A binder at this site on the ester cyclase from Thermosporothrix had to cover a chemically mixed surface of helices and loops, shielding nonpolar side chains from water without leaving their charged and polar neighbours unpaired. All structures and outcomes described here were computed, and none was tested experimentally.

Target sequence: MSSKAVVSQLVEAWNADDMVRFYDCFAEQCVFHSLEDFGLPPTLAGYRQIISAFVAGFSERRMTLLELVAQDERVAVLVREEGRHTGPWQGIAPTNKRVQFEEAAFYRLAHGKIVEWRLVANPAQLLHQLHS

Starting minibinder, 65 residues: MTKKEKKLIIDDLEASKEVVDYIANEFLKALEEGDKERAKKKGKQLGLAAVVFSLNIERVMRELL

This is the structural model for those sequences.
């Protein structure tokens, strides 16, 4: 399976609310670089925690792939994330607001699994929408 | 409940346990080193991780037991 196809499967699983299939895209020993900024381990356990928190806080989730660049085992994407704030998230009680924000993610693949992940995001964008 | 859904709940519990362990070790290290600013930051992060772990325990109790 091509590196592009694995990332497309990830997006499909997210949009189908199939979290088992979503996490199965990642190797057990995947390195998650961006998590240390949130005090989380750079491991799948840390990733599960931040993803599970978002899933619990937001319903009607949709990831739209805006751009994808792939070369060999590396894939970079720009995505638009959407959801409705229907559960508690980061100490904020549900507001029922719809949110929309963009993120860039960088993946490295080996043996049909994601083995390295890095996120470039602006978390203030989401927080501003919840407070406005 | 399917086997996949049960596995997801158990995996989330296990992941939250691993996160607590990781941050607790960082907290204890900061205390041992006398780094008060880092210890305060890690203590707050540990408190939040413990809440997540507790919520995952409650989810297991509610949905699997």
């Amino acid at each position: 399976m091509s590196s592009k196809a694995v990332v497309s499967q990830l997006v499909e699983a997210w949009n189908a609310d199939d979290m088992v299939r979503f996490y199965d895209c990642f190797a057990e020993q995947c390195v998650f670089h961006s998590l240390e900024d949130f005090g989380l381990p750079p491991t799948l356990a840390g990733y599960r925690q931040i993803i599970s928190a978002f899933v619990a806080g937001f319903s009607e989730r949709r990831m739209t792939l805006l751009e994808l660049v792939a070369q060999d085992e590396r894939v970079a994407v720009l995505v638009r994330e959407e959801g409705r704030h229907t559960g508690p998230w980061q100490g904020i009680a549900p507001t029922n607001k719809r949110v929309q924000f963009e993120e860039a993610a960088f993946y490295r693949l080996a043996h049909g699994k994601i083995v390295e992940w890095r996120l470039v995001a602006n978390p203030a964008q989401l927080l501003h929408q919840l407070h406005s | 409940m399917t086997k996949k859904e049960k596995k997801l709940i158990i995996d989330d519990l296990e992941a939250s346990k691993e996160v607590v362990d990781y941050i607790a070790n960082e907290f204890l290290k900061a205390l041992e080193e006398g780094d008060k600013e880092r210890a305060k930051k890690k203590g707050k992060q540990l408190g939040l991780a413990a809440v997540v772990f507790s919520l995952n325990i409650e989810r297991v109790m509610r949905e699997l037991l």

At the start, the binder's first helix made most of the contacts. Its K4 and L8 covered a nonpolar target patch of M19, V20 and Y23, while its D11 and D12 formed salt bridges with target R48. Further along, binder A15, E18, V19 and Y22 lay across target P41, A45, R48 and Q49. From the second helix, binder V52 met target Q49.

## Variant 1: positions 11 and 22

With D to K at position 11 and Y to E at position 22, predicted affinity fell sharply. Binder D11 had paired with target R48, and binder Y22 had rested on target P41. The variant could not be placed reliably, so repulsion from the arginine and a charge beside the proline were only possible causes. The starting design was retained.

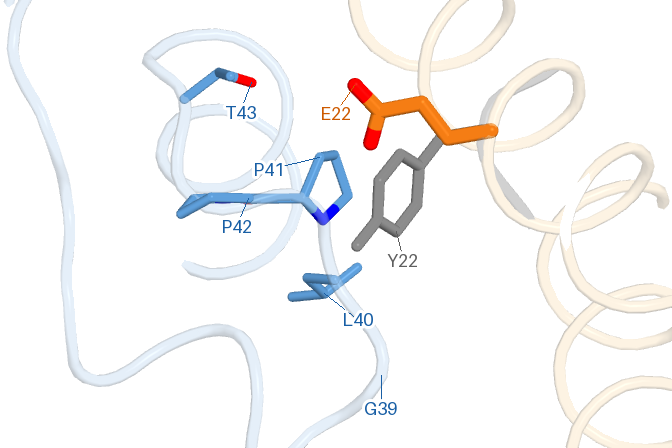
Y to E at position 22, overlaid on the earlier pose near target G39 to T43, with the old side chain gray, the new one orange and target residues blue. In every panel, a dashed line is a polar contact in that particular model; the text counts only contacts that most of the models share.

## Variant 2: position 55

Changing L to I at position 55 gave a design predicted to bind far better. The leucine, in the second helix, had no consistent partner, whereas isoleucine sat against target A56. Binder L48 also reached target Q90, and binder V52 reached target A53, although binder D11 lost its packing against target R48 and binder D12 its hydrogen bond to target S52. Branching nearer the backbone may have seated the second helix more snugly. The edit was carried forward.

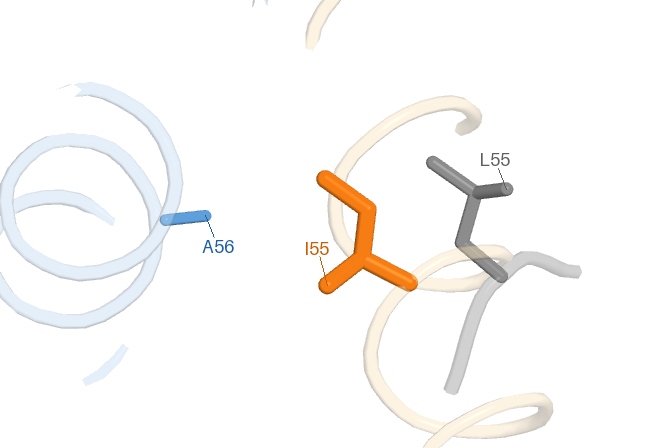
L to I at position 55, with target A56.

## Variant 3: positions 8 and 18

Combining L to F at position 8 with E to D at position 18 ranked far worse than the best design so far. Binder L8 had nestled among target M19, V20 and Y23, and binder E18 against target A45. No dependable binding geometry emerged. The ring may have been too bulky or the aspartate too short, and both were dropped.

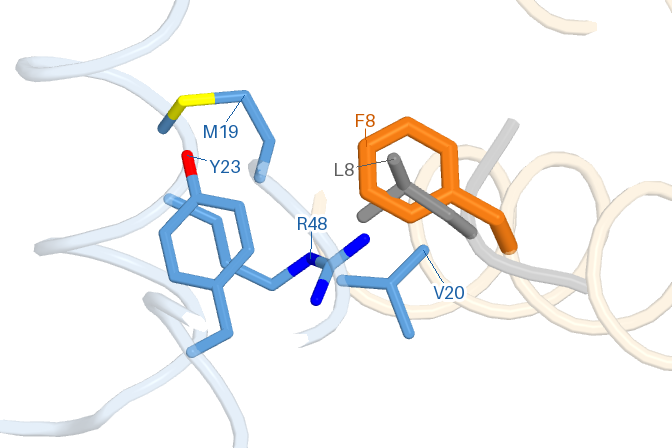
L to F at position 8, with target M19, V20, Y23 and R48.

## Variant 4: positions 8 and 19

The edits L to V at position 8 and V to E at position 19 were expected to reduce affinity greatly, and were discarded. The binder's placement became uncertain. A shorter side chain at position 8 might have underfilled the nonpolar patch, while glutamate would have brought a charge where binder V19 had touched target P41, A45 and Q49.

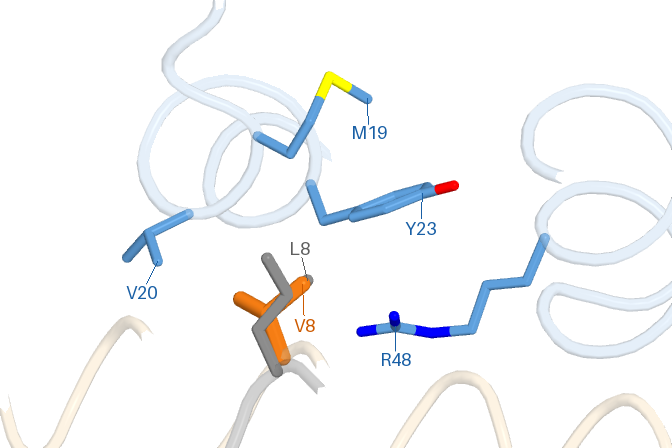
L to V at position 8, overlaid on the earlier pose with target M19, V20, Y23 and R48.

## Variant 5: positions 19 and 52

A variant with V to F at position 19 and V to H at position 52 underperformed heavily in silico. Both valines had bordered target Q49. In a different pose, phenylalanine met target E36 and G39 to P41, and the histidine residue hydrogen-bonded to target Q49 and the backbone of target F38. The larger side chains probably did not fit the original arrangement, so new contacts brought no net gain. The valines stayed.

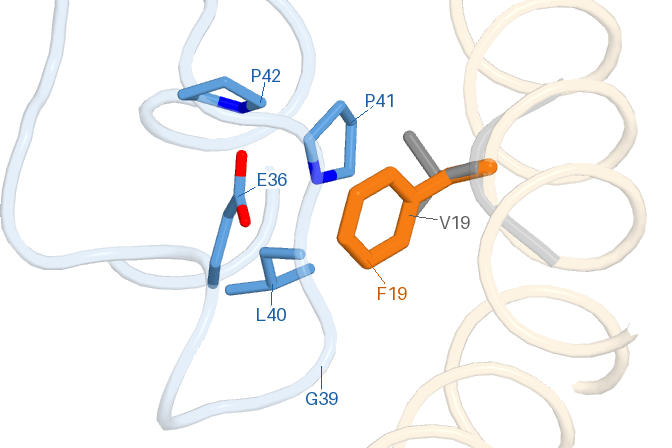
V to F at position 19, with the old binder overlaid on the new pose near target E36 and G39 to P42.

## Variant 6: positions 4 and 8

After K to L at position 4 and L to P at position 8, the design ranked far worse and was set aside. Both original residues had touched target V20, but no trustworthy complex was predicted for their replacements. Proline lacks the backbone hydrogen that helices rely on and may have distorted the first helix, though its effect was not isolated.

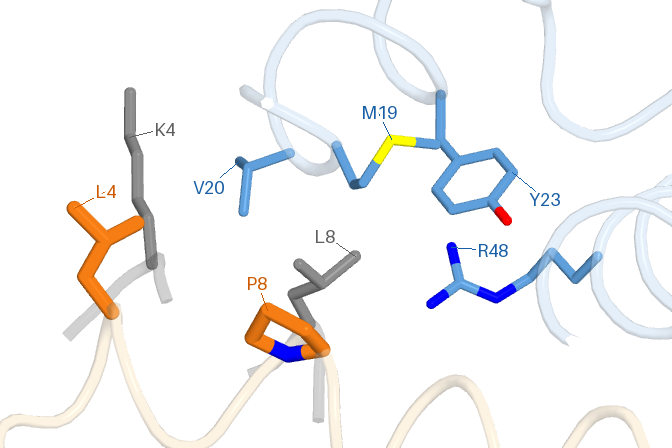
L to P at position 8 and K to L at position 4, with target M19, V20, Y23 and R48.

## Variant 7: positions 48 and 53

With L to N at position 48 and F to Y at position 53, predicted affinity rose. Leucine had simply leaned on target Q90; asparagine kept that contact and added hydrogen bonds to it and to the backbone of target G91. Binder V51 also reached target P88, while position 53 remained without a regular partner. An amide plausibly suited this loop's polar groups, but the edits were not tested apart. Both entered the best design so far.

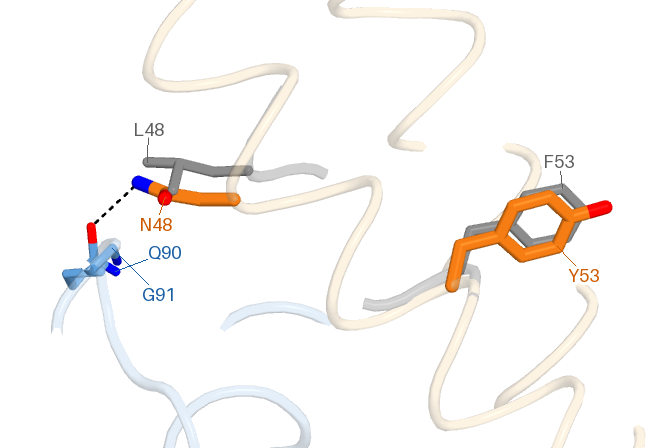
L to N at position 48 and F to Y at position 53, with target Q90 and G91.

## Variant 8: position 54

Changing S to G at position 54 left the ranking about level. Neither residue engaged the target consistently, which may explain why losing the side chain mattered little. Serine was kept.

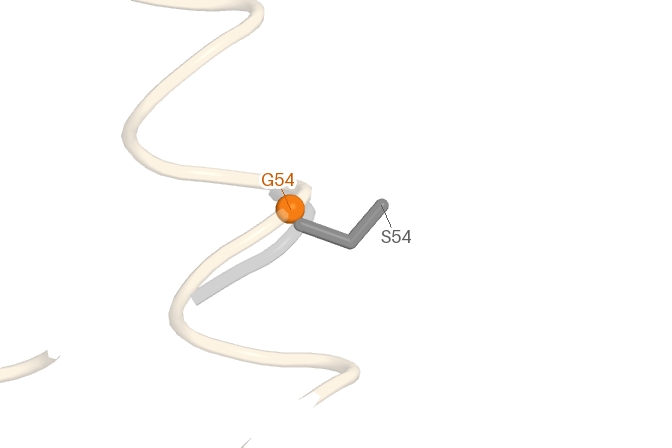
S to G at position 54, with no target residue near enough to draw.

## Variant 9: positions 22 and 44

The variant carrying Y to I at position 22 and K to R at position 44 was predicted to bind worse and was rejected. Isoleucine still touched target P41, but binder E18 and V19 lost target A45. The lysine's marginal contact with target Q90 also disappeared. The broad tyrosine ring may have helped position the first helix, although either edit could have contributed.

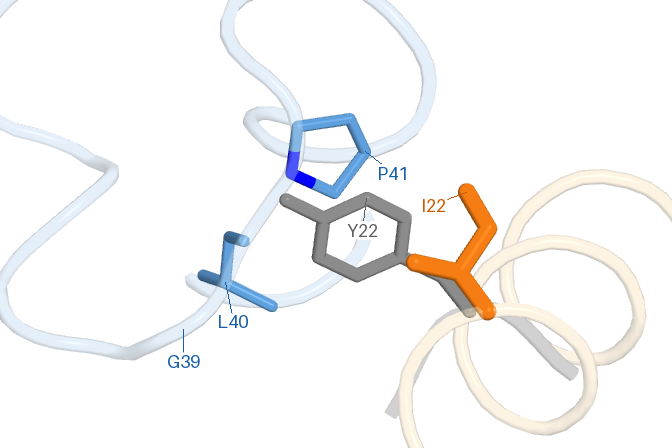
Y to I at position 22, with target G39, L40 and P41.

## Variant 10: position 12

The single edit D to S at position 12 caused a large fall in predicted affinity. Aspartate had formed a salt bridge with target R48, which the short, neutral serine only grazed, and binder V51 lost target P88. This charge pair appeared to be an important anchor, and aspartate stayed.

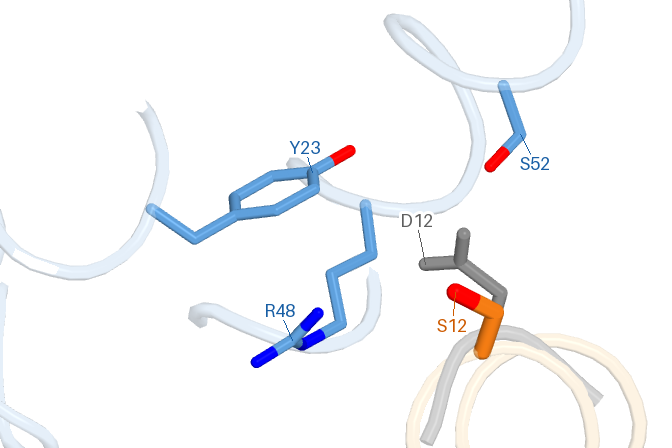
D to S at position 12, with target Y23, R48 and S52.

## Variant 11: position 45

With Q to L at position 45, predicted binding was essentially unchanged. Both side chains merely brushed target F38 and G39, so the leucine probably buried too little surface to help. It was not adopted.

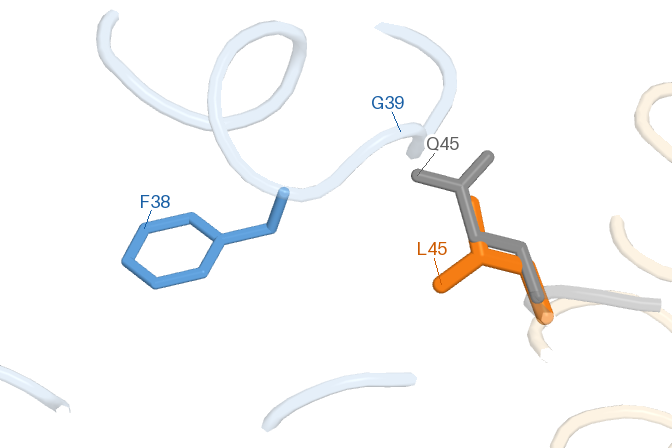
Q to L at position 45, with target F38 and G39.

## Variant 12: positions 5 and 8

Together, E to D at position 5 and L to M at position 8 ranked far worse and were dropped. Position 5 still skimmed target V20, and methionine met the same nonpolar patch as leucine, so local contacts did not explain the result. Further away, binder N48 lost its hold on target Q90 and G91, perhaps through a subtle change in seating.

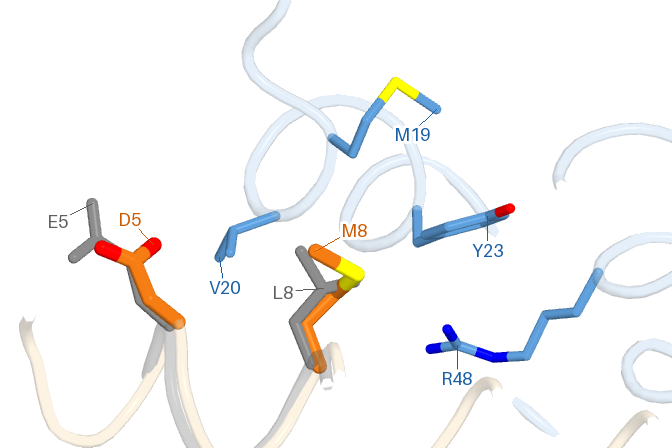
L to M at position 8 and E to D at position 5, with target M19, V20, Y23 and R48.

## Variant 13: positions 14 and 60

Pairing E to K at position 14 with V to A at position 60 made little difference in silico. Neither position had a lasting target contact before or after, consistent with even a charge reversal being tolerated. Neither edit was kept.

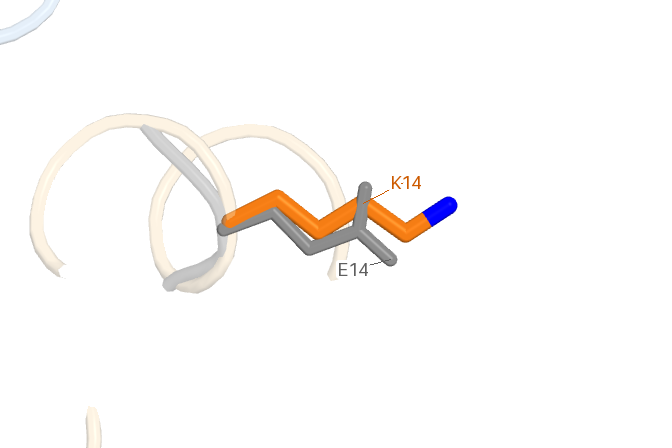
E to K at position 14, with no target residue within drawing range.

## Variant 14: positions 11 and 23

Introducing D to P at position 11 and I to F at position 23 was expected to reduce affinity. Phenylalanine lay against target G39, L40 and P41, a loop the isoleucine had scarcely reached. However, the pose shifted, both salt bridges to target R48 vanished, and binder E5 approached the like charge of target D17. Either a proline-distorted helix or the added bulk could have moved the binder, and both edits were discarded.

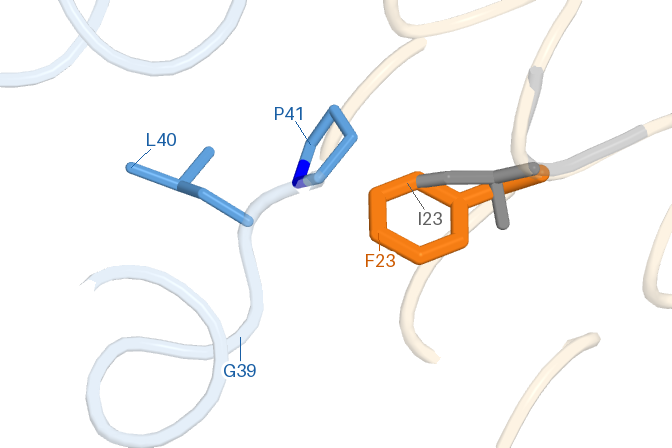
I to F at position 23, with the old binder overlaid on the new pose near target G39, L40 and P41.

## Variant 15: positions 4 and 49

With K to R at position 4 and A to Y at position 49, the design was predicted to bind far worse. Arginine added a salt bridge to target D24. Where alanine had lightly touched target Q49, tyrosine met target L40 and hydrogen-bonded to the backbone of target F38. Yet binder V19 lost target A45, and binder N48 its hydrogen bond to target Q90, possibly because the ring crowded the interface. Neither edit was retained.

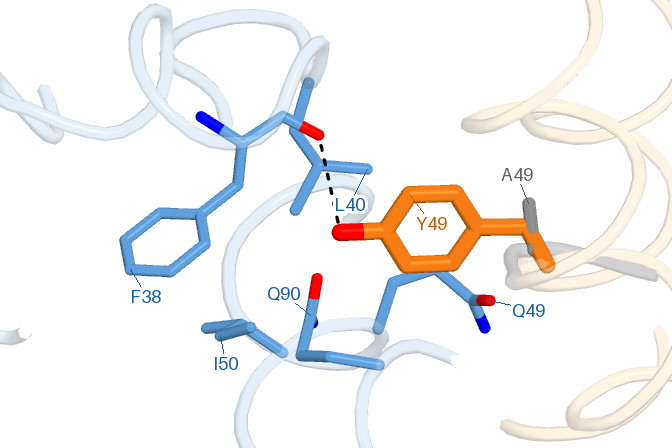
A to Y at position 49, with target F38, L40, Q49, I50 and Q90.

## Variant 16: position 22

On its own, Y to K at position 22 underperformed by a wide margin in silico. Lysine still reached target P41, and binder Q45 gained target F38, but binder E18 and V19 lost target A45, as in the isoleucine variant. Aromatic rings stack well on proline, and a flexible, charged chain was probably a poor substitute. Tyrosine remained.

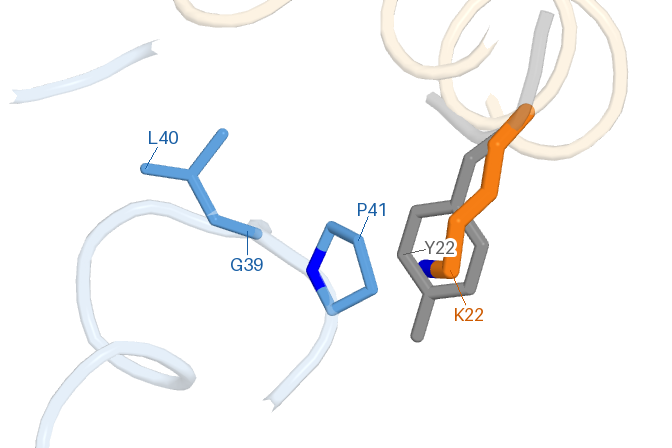
Y to K at position 22, with target G39, L40 and P41.

## Variant 17: position 47

After G to K at position 47, predicted affinity held steady. Like the glycine, the lysine found no stable target partner, presumably leaving its charge in water. The best design so far was unchanged.

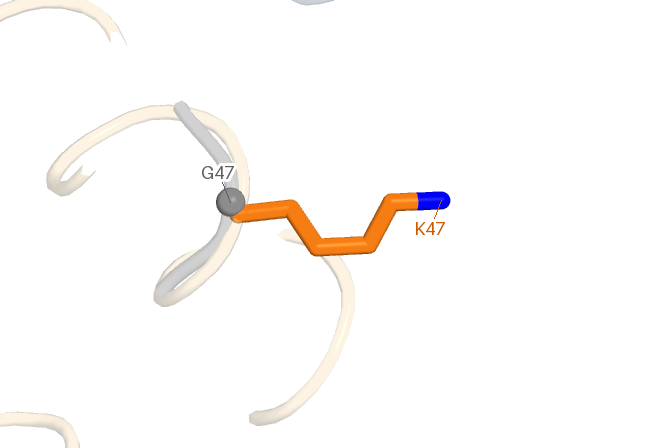
G to K at position 47, with no target residue close enough to show.

## Variant 18: positions 26 and 27

The combination of E to P at position 26 and F to M at position 27 outperformed the best design so far in silico. Neither first-helix position held a target contact before or after, yet binder Y22 gained target L40 and binder V52 gained target S52. The benefit was probably indirect, perhaps from an adjustment between the helices, and could not be assigned to one edit. Both were carried forward.

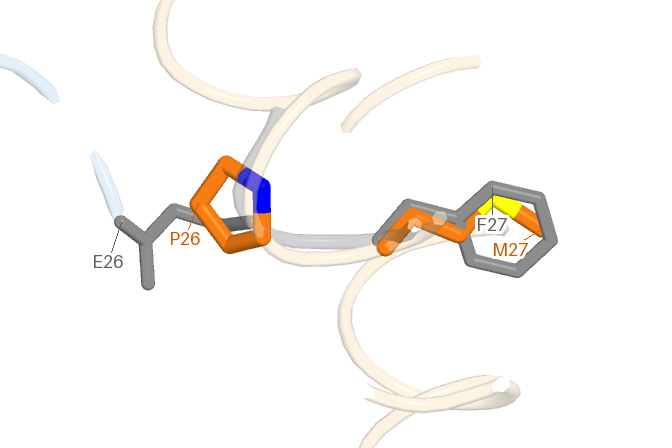
E to P at position 26 and F to M at position 27, with no target residue near enough to draw.

## Variant 19: position 11

Changing D to T at position 11 ranked about the same and was not adopted. Threonine rested against target R48 without the salt bridge. Binder Y22 gained target G39 and the backbone of binder N48 hydrogen-bonded to target Q49, while binder E18 lost target A45. The charge at position 11 thus seemed more replaceable than that at position 12.

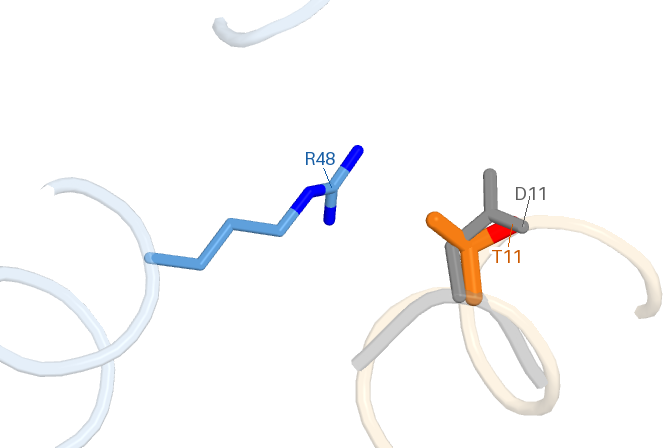
D to T at position 11, with target R48.

## What the predictions favored

The best design overall was variant 18, predicted to bind far better than the start. It carried L to I at position 55, L to N at position 48, F to Y at position 53, E to P at position 26 and F to M at position 27.

Final sequence: MTKKEKKLIIDDLEASKEVVDYIANPMLKALEEGDKERAKKKGKQLGNAAVVYSINIERVMRELL

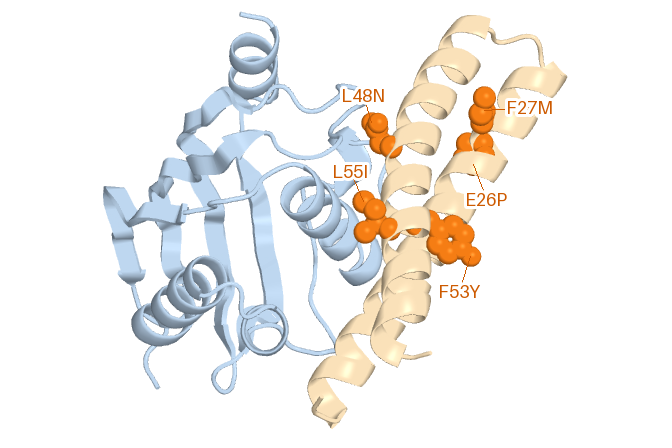
The final complex, with the target pale blue, the binder pale orange and side chains that differ from the start as orange spheres.

On the binder's first helix, the predictions most clearly favored an aspartate at position 12 facing target R48 and an aromatic tyrosine at position 22 against target L40 and P41. Position 11 accepted aspartate or threonine. Paired edits suggested, less firmly, keeping leucine at position 8 on the nonpolar patch and compact valines at positions 19 and 52 beside target Q49.

On the second helix, the predictions favored isoleucine over leucine at position 55 and, alongside tyrosine at position 53, a hydrogen-bonding asparagine at position 48 facing target Q90. Away from the interface, they favored proline and methionine together at positions 26 and 27. They disfavored variants with proline at position 8 or 11, a charge at position 19 or 22, or bulky rings at positions 8, 19, 23, 49 or 52, even when those rings made new contacts.